# Mutating a minibinder against an SCP2 domain-containing protein

The target was an SCP2 domain-containing protein from Bacillaceae.

Target sequence: MVDLIKAWLDEVNRKQAVRLLLKGVLFSFSVKTEQNVHTVKIENGLIFLYEEGNPPSLVKWIEAQNDVLQSILTGERKLREAVKERTAATTCTLRELLLLESLFFLAKPDITNANFTCKT

Starting binder: SSSEDIQEIVKIMFEMFLRFVDENDDLDDDDIDEMYDLFIKLAQMVENGITDPKDIVKEFFKVVKRIIKKQ

Backbone model:
Amino acid sequence: MVDLIKAWLDEVNRKQAVRLLLKGVLFSFSVKTEQNVHTVKIENGLIFLYEEGNPPSLVKWIEAQNDVLQSILTGERKLREAVKERTAATTCTLRELLLLESLFFLAKPDITNANFTCKT
Amino acid sequence: SSSEDIQEIVKIMFEMFLRFVDENDDLDDDDIDEMYDLFIKLAQMVENGITDPKDIVKEFFKVVKRIIKKQ
Repeated sequence: MVDLIKAWLDEVNRKQAVRLLLKGVLFSFSVKTEQNVHTVKIENGLIFLYEEGNPPSLVKWIEAQNDVLQSILTGERKLREAVKERTAATTCTLRELLLLESLFFLAKPDITNANFTCKT
Repeated sequence: SSSEDIQEIVKIMFEMFLRFVDENDDLDDDDIDEMYDLFIKLAQMVENGITDPKDIVKEFFKVVKRIIKKQ
């Protein structure tokens, strides 16, 4: 899971049109799986993984099983659909979900050719 | 330059889209998706270096106008 999140962050930061969505945004959120919690921060037109320990409990979060989160990060499933179907849970507002869903769709790793694990 | 102007249009359209969603609590999911898909298409065009957004922007405003009249 963390390798997929890192690949996604790299794509967001690389794509100019995607980075425009981050301008003026200060936002942090946690991606929670059955095994791990990963906190991501948007600041100064960039997005990056939070390297310190657990974030404050007030940080917005998205929680789902690994397979659901993988489908969202690869653009196979809309984040809002997973929340509506209750296969994902979140404290994000609709506005925040639309921002994140945009980042997932626009910056998905190029896995359609061979899977993301083949990109080195 | 035209590249920077197009990038600004992407940002403005996204900000207007998010504001419209915030201000209209009872939008149905299909209306949100219709506006959202146009935004995604515009952003992809800009990423691919396409510089003529007029048709997508016009279609976005048509969708907004239709949703407002529906209300």

All structures and outcomes were computed rather than measured, so each verdict on binding is a prediction from a modelled interface.

## Step 1: F17D+D22S+E47K

In the starting binder, Phe17 lay against target Leu98, Asp22 formed a salt bridge with target Arg95, and Glu47 touched target Lys15 while hydrogen-bonding to the backbone of Gln16 and Ala17. Predicted binding was far weaker, and the starting design remained the incumbent. The variant could not be placed reliably. Putting a charge against leucine, removing a salt bridge and reversing a charge could each have contributed.

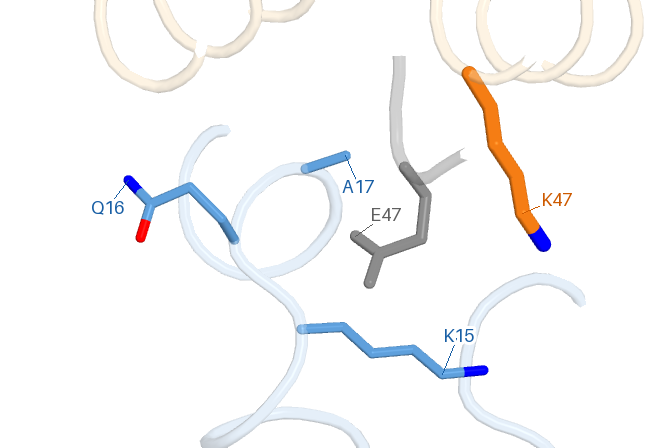
E47K laid onto the earlier pose near target Lys15, Gln16 and Ala17, with the old side chain gray, the new one orange and target residues blue. The close-ups each come from a single predicted structure, whose polar contacts are dashed; the description keeps to bonds found in a majority of the models.

## Step 2: L18D+E47W

Binder Leu18, in helix 1, rested on target Arg95 and Leu98, while Glu47, in helix 2, met target Lys15 through Ala17. The modelled interaction became much weaker, and no dependable pose emerged. Aspartate probably suited the nonpolar contact poorly, but its effect could not be separated from that of the bulky tryptophan.

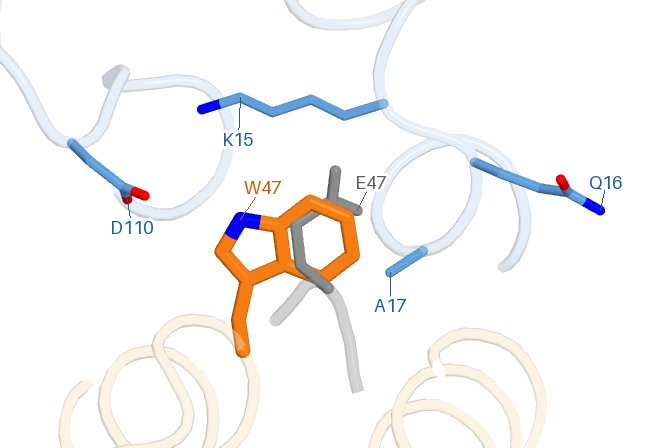
E47W with target Lys15, Gln16, Ala17 and Asp110.

## Step 3: D29Q+I32L+F39Q

Along binder helix 2, Asp29 paired with target Lys84, Ile32 touched target Leu98, and Phe39 touched target Leu21. The result was a large predicted loss. The bound geometry was uncertain, leaving the lost charge and aromatic surface as possible causes.

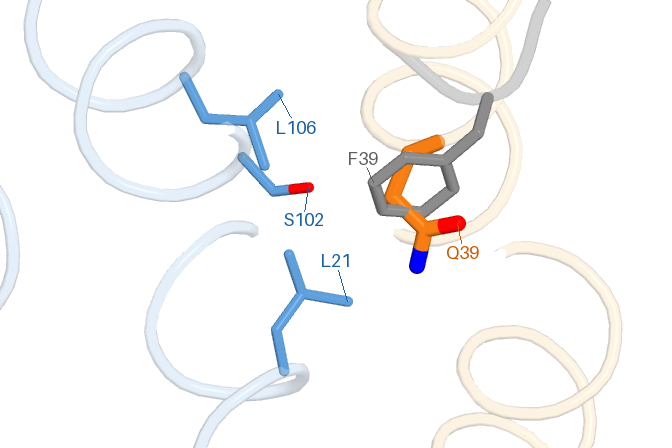
F39Q with target Leu21, Ser102 and Leu106.

## Step 4: Q7L+I32Y+Q44M

The binder's Gln7 contacted target Leu20, Ile32 met target Leu98, and Gln44 grazed target Leu106. Together the mutations were predicted to impair binding severely. Tyrosine may have been too large for position 32, although there was no trustworthy pose to confirm this.

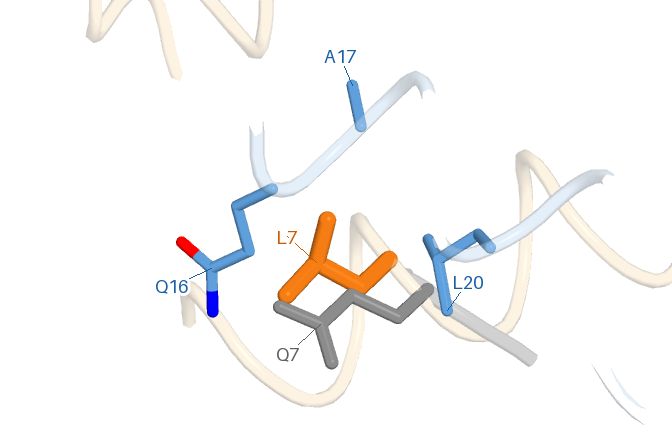
Q7L with target Gln16, Ala17 and Leu20.

## Step 5: D29Q+E47Y

Both mutations removed binder carboxylates: Asp29 faced target Lys84, and Glu47 lay beside target Lys15. Predicted binding was weaker. The new contacts could not be established, but reduced attraction to these lysines was a plausible reason.

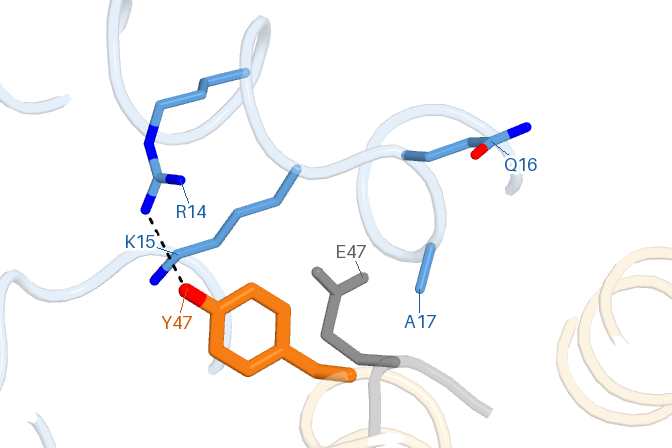
E47Y with target Arg14, Lys15, Gln16 and Ala17.

## Step 6: F14H+I32V+F39W

Binder Phe14 sat among target Leu21, Leu99 and Ser102, while Ile32 and Phe39 met target Leu98 and Leu21, respectively. The modelled interaction weakened. His14 kept the leucine contacts and hydrogen-bonded to Ser102, Val32 still met Leu98, and Trp39 additionally reached target Ser102 and Leu106. However, binder Tyr36 lost target Phe105. A polar ring among leucines may have cost more than the new contacts repaid.

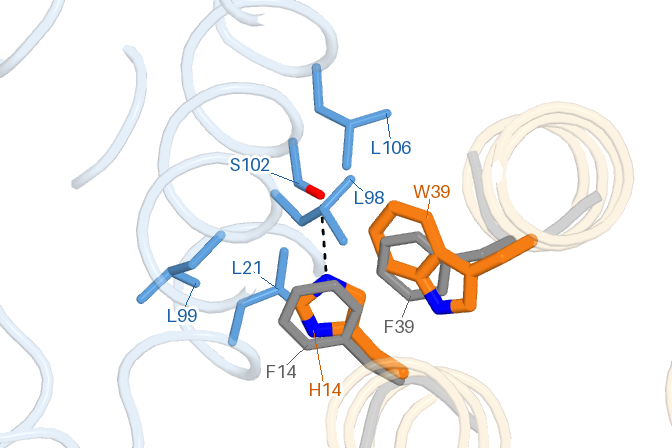
F14H+F39W with target Leu21, Leu98, Leu99, Ser102 and Leu106.

## Step 7: F14H+V21I

Binder Phe14, beside target Leu21, Leu99 and Ser102, now changed along with Val21, which touched target Leu94 and Leu98. A predicted loss followed. Both new residues retained their leucine neighbours, but His14 made no hydrogen bond to Ser102. Steps 6 and 7 together suggested a preference for the more hydrophobic phenylalanine, though neither isolated it.

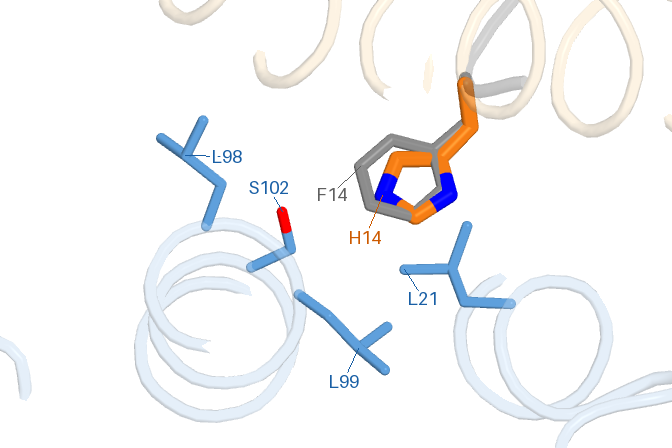
F14H with target Leu21, Leu98, Leu99 and Ser102.

## Step 8: L18I+A43I+V46I

On the binder, Leu18 spanned target Arg95 and Leu98, Ala43 met target Leu106, and Val46 brushed target Ala17. The combination was predicted to impair binding. Ile43 and Ile46 both settled against Ala17, but Ile18 no longer reached Leu98, and binder Tyr36 lost its hydrogen bond to target Ser102 and its contact with Phe105. The altered branching and added bulk may have disturbed how the helices sat.

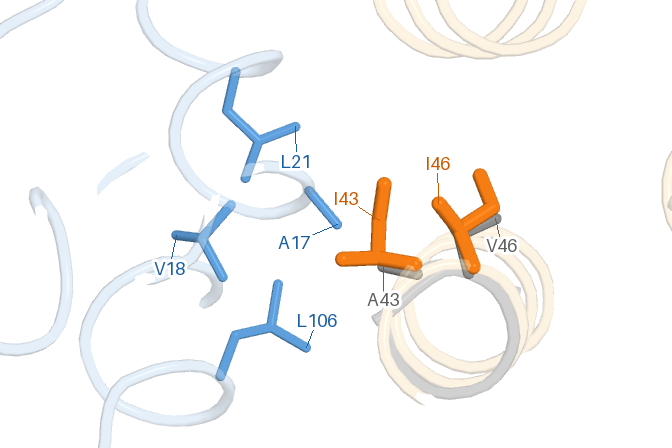
A43I+V46I with target Ala17, Val18, Leu21 and Leu106.

## Step 9: Y36F+F39Y

Binder Tyr36 lay against target Leu98, Glu101, Ser102 and Phe105, hydrogen-bonding to Glu101 and Ser102, while Phe39 touched target Leu21. Predicted binding was stronger, and this variant became the incumbent.

Phe36 gave up the hydrogen bonds and exchanged Leu98 for target Lys78. Tyr39 only skimmed the surface, while binder Phe14 gained Leu98 and Asp33 gained close contact with Lys78. Burying a hydroxyl carries a desolvation cost, which the bonds of Tyr36 may not have repaid, but either mutation could have supplied the gain.

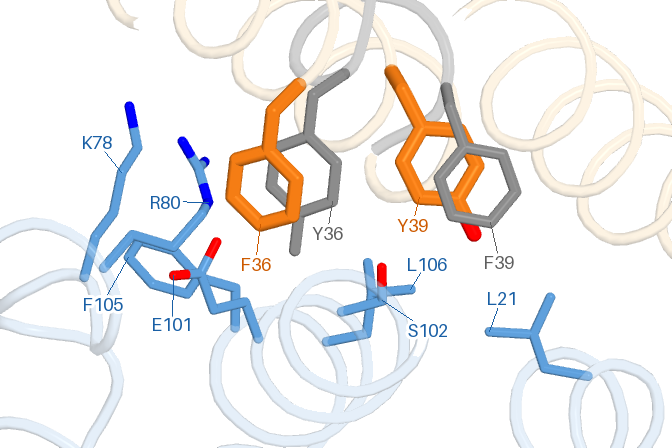
Y36F+F39Y with target residues including Leu21, Lys78, Glu101, Ser102 and Phe105.

## Step 10: D37E+E47R

In the new incumbent, Asp37 and Glu47 formed salt bridges with target Lys78 and Lys15, respectively. The modelled interaction got weaker. Glu37 preserved its bridge, whereas Arg47 hydrogen-bonded to the backbone of target Leu106 but brought positive charge close to Lys15. Repulsion there was the likeliest explanation.

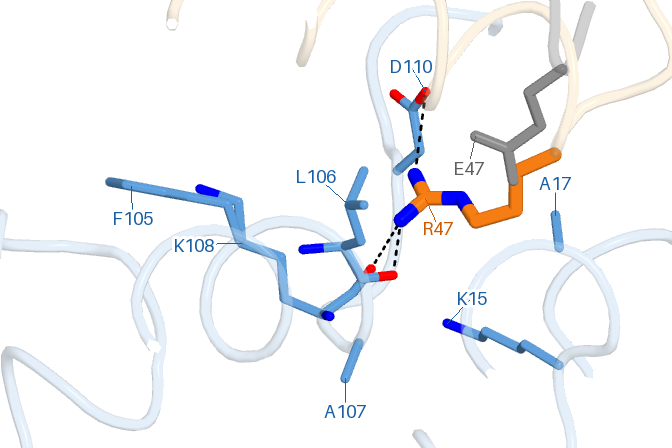
E47R with target residues including Lys15, Leu106 and Lys108.

## Step 11: Q7E+D33N

Binder Gln7 now touched target Gln16 and Ala17, and Asp33 formed salt bridges with target Lys78 and Arg80. Predicted binding was essentially unchanged, so the incumbent stayed. Glu7 shifted to target Leu20, and binder Glu47 lost its salt bridge. Asn33 still touched Lys78 and hydrogen-bonded to Arg80, suggesting that a neutral amide could stand in for the acid.

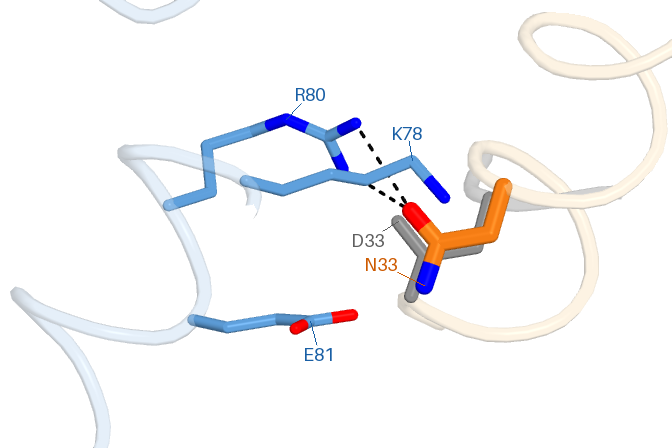
D33N with target Lys78, Arg80 and Glu81.

## Step 12: Q7E+A43G

Binder Gln7, next to target Gln16 and Ala17, changed together with Ala43, whose methyl group met target Leu106. The pair gave a predicted gain and was carried forward. Glu7 kept the same neighbours, Gly43 scarcely reached Leu106, and binder Tyr39 now lay against target Ser102 and hydrogen-bonded to it. Glycine usually destabilizes helices, but here the extra room may have let the tyrosine settle. A contribution from Glu7 could not be excluded.

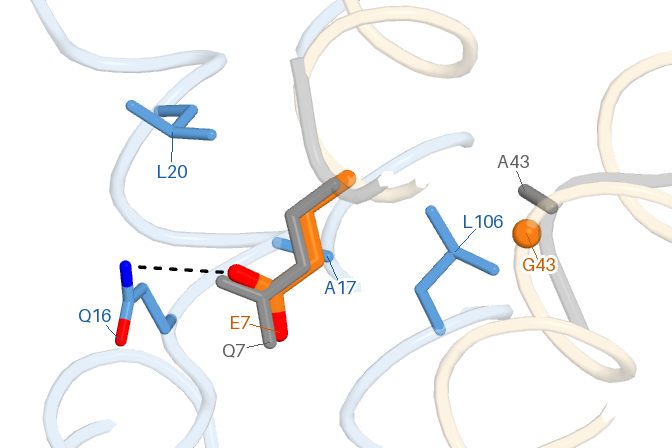
Q7E+A43G with target Gln16, Ala17, Leu20 and Leu106.

## Step 13: R19A+D33N+V63A

Binder Arg19 and Val63 had no persistent target contacts, while Asp33 bridged target Lys78 and Arg80 but also sat near the target's acidic Glu81. The modelled interaction held about level, and the mutations were not kept. Asn33 again hydrogen-bonded to Arg80, and relief from repulsion may have offset the lost salt bridges.

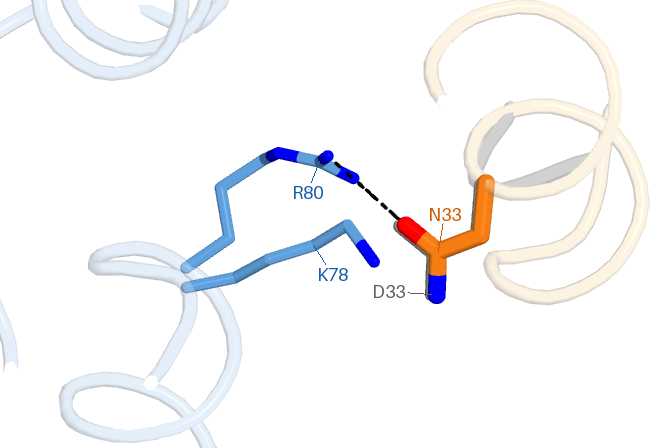
D33N with target Lys78 and Arg80.

## Step 14: F17I+D52T

The binder's Phe17 contacted target Leu98, whereas its loop residue Asp52 had no regular partner on the target. Predicted binding fell sharply, and no reliable pose was found. As in step 1, replacing Phe17 accompanied a large loss, hinting that its ring supported the interface or the binder's fold. An effect of the loop mutation remained possible.

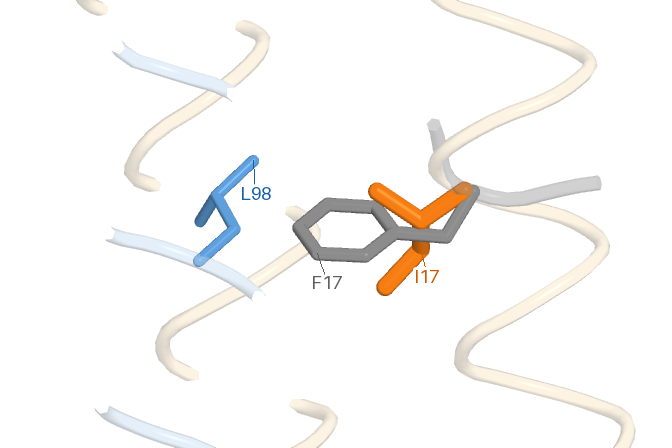
F17I with target Leu98.

## Step 15: D33N+Q44L+M45K

Binder Asp33 lay among target Lys78, Arg80 and Glu81, and Gln44 made only glancing contact with target Phe105, Leu106 and Lys108. Binder Met45 had no lasting contact. These mutations were predicted to improve binding, and all entered the incumbent.

Leu44 nestled against Leu106, Asn33 hydrogen-bonded to Arg80, and Lys45 found no steady partner. Since earlier variants containing D33N had made little difference, the new hydrophobic contact was the most plausible source of the gain, although Q44L was never tested alone.

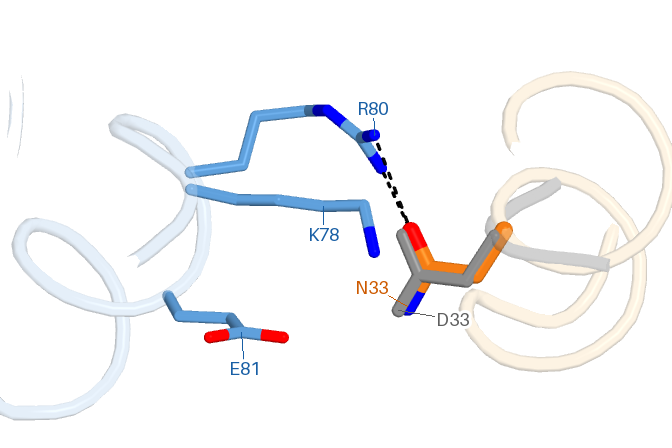
D33N with target Lys78, Arg80 and Glu81.

## Step 16: I9L+D29E+E47N

Binder Ile9 did not consistently touch the target, while Asp29 and Glu47 paired with target Lys84 and Lys15. Predicted binding hardly moved, and the incumbent stood. Glu29 kept its salt bridge, and Asn47 hydrogen-bonded to the backbone of target Leu106. The bridge to Lys15 therefore appeared replaceable in this setting.

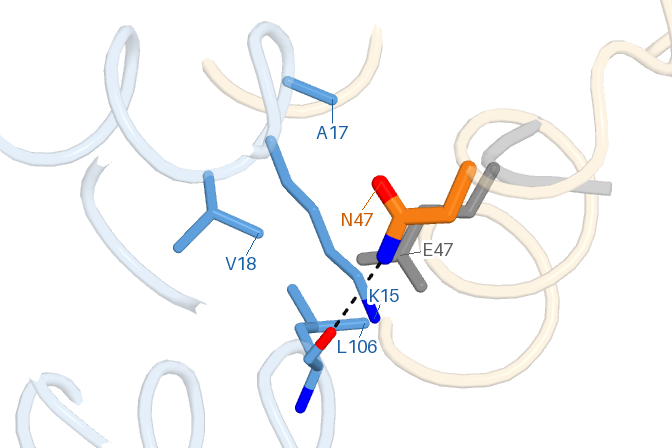
E47N with target Lys15, Ala17, Val18 and Leu106.

## The resulting design: Q7E+D33N+Y36F+F39Y+A43G+Q44L+M45K

The best design combined the mutations from steps 9, 12 and 15. It had a confidently modelled interface and far stronger predicted binding than the starting binder.

Final binder: SSSEDIEEIVKIMFEMFLRFVDENDDLDDDDINEMFDLYIKLGLKVENGITDPKDIVKEFFKVVKRIIKKQ

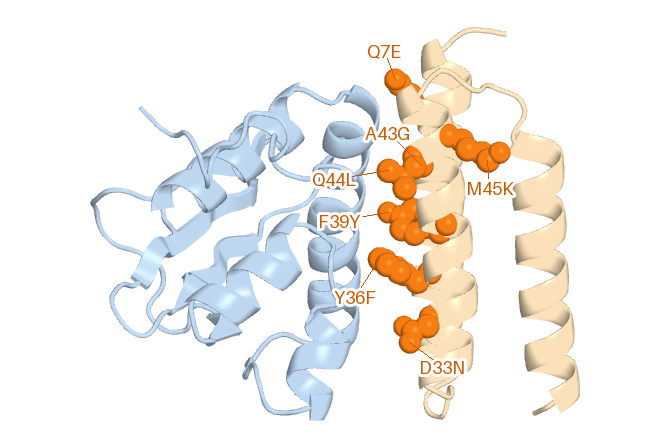
The final complex, with the target pale blue, the binder pale orange and side chains that differ from the start as orange spheres.

## What the target wanted from a binder

The predictions favored a hydrophobic face on binder helix 1, with Phe14, Phe17, Leu18 and Val21 covering target Leu21, Leu94, Leu98 and Leu99. On helix 2, they favored Phe36 against target Phe105, Tyr39 hydrogen-bonded to target Ser102, a small residue at position 43, and aliphatic Ile40 and Leu44 against target Leu106.

Around this core, binder acids at positions 22, 29, 37 and 47 met target Arg95, Lys84, Lys78 and Lys15, respectively. Asparagine served at position 33, where the target mixed positive and negative charges, and was tolerated at 47.

Because mutations always came in groups, preferences at single positions remained inferences. Within that limit, the predictions argued against polar or charged replacements at binder positions 14, 17 and 18, isoleucine at 17 or 18, added bulk at 32 or 43, and a positive charge or large aromatic ring at 47.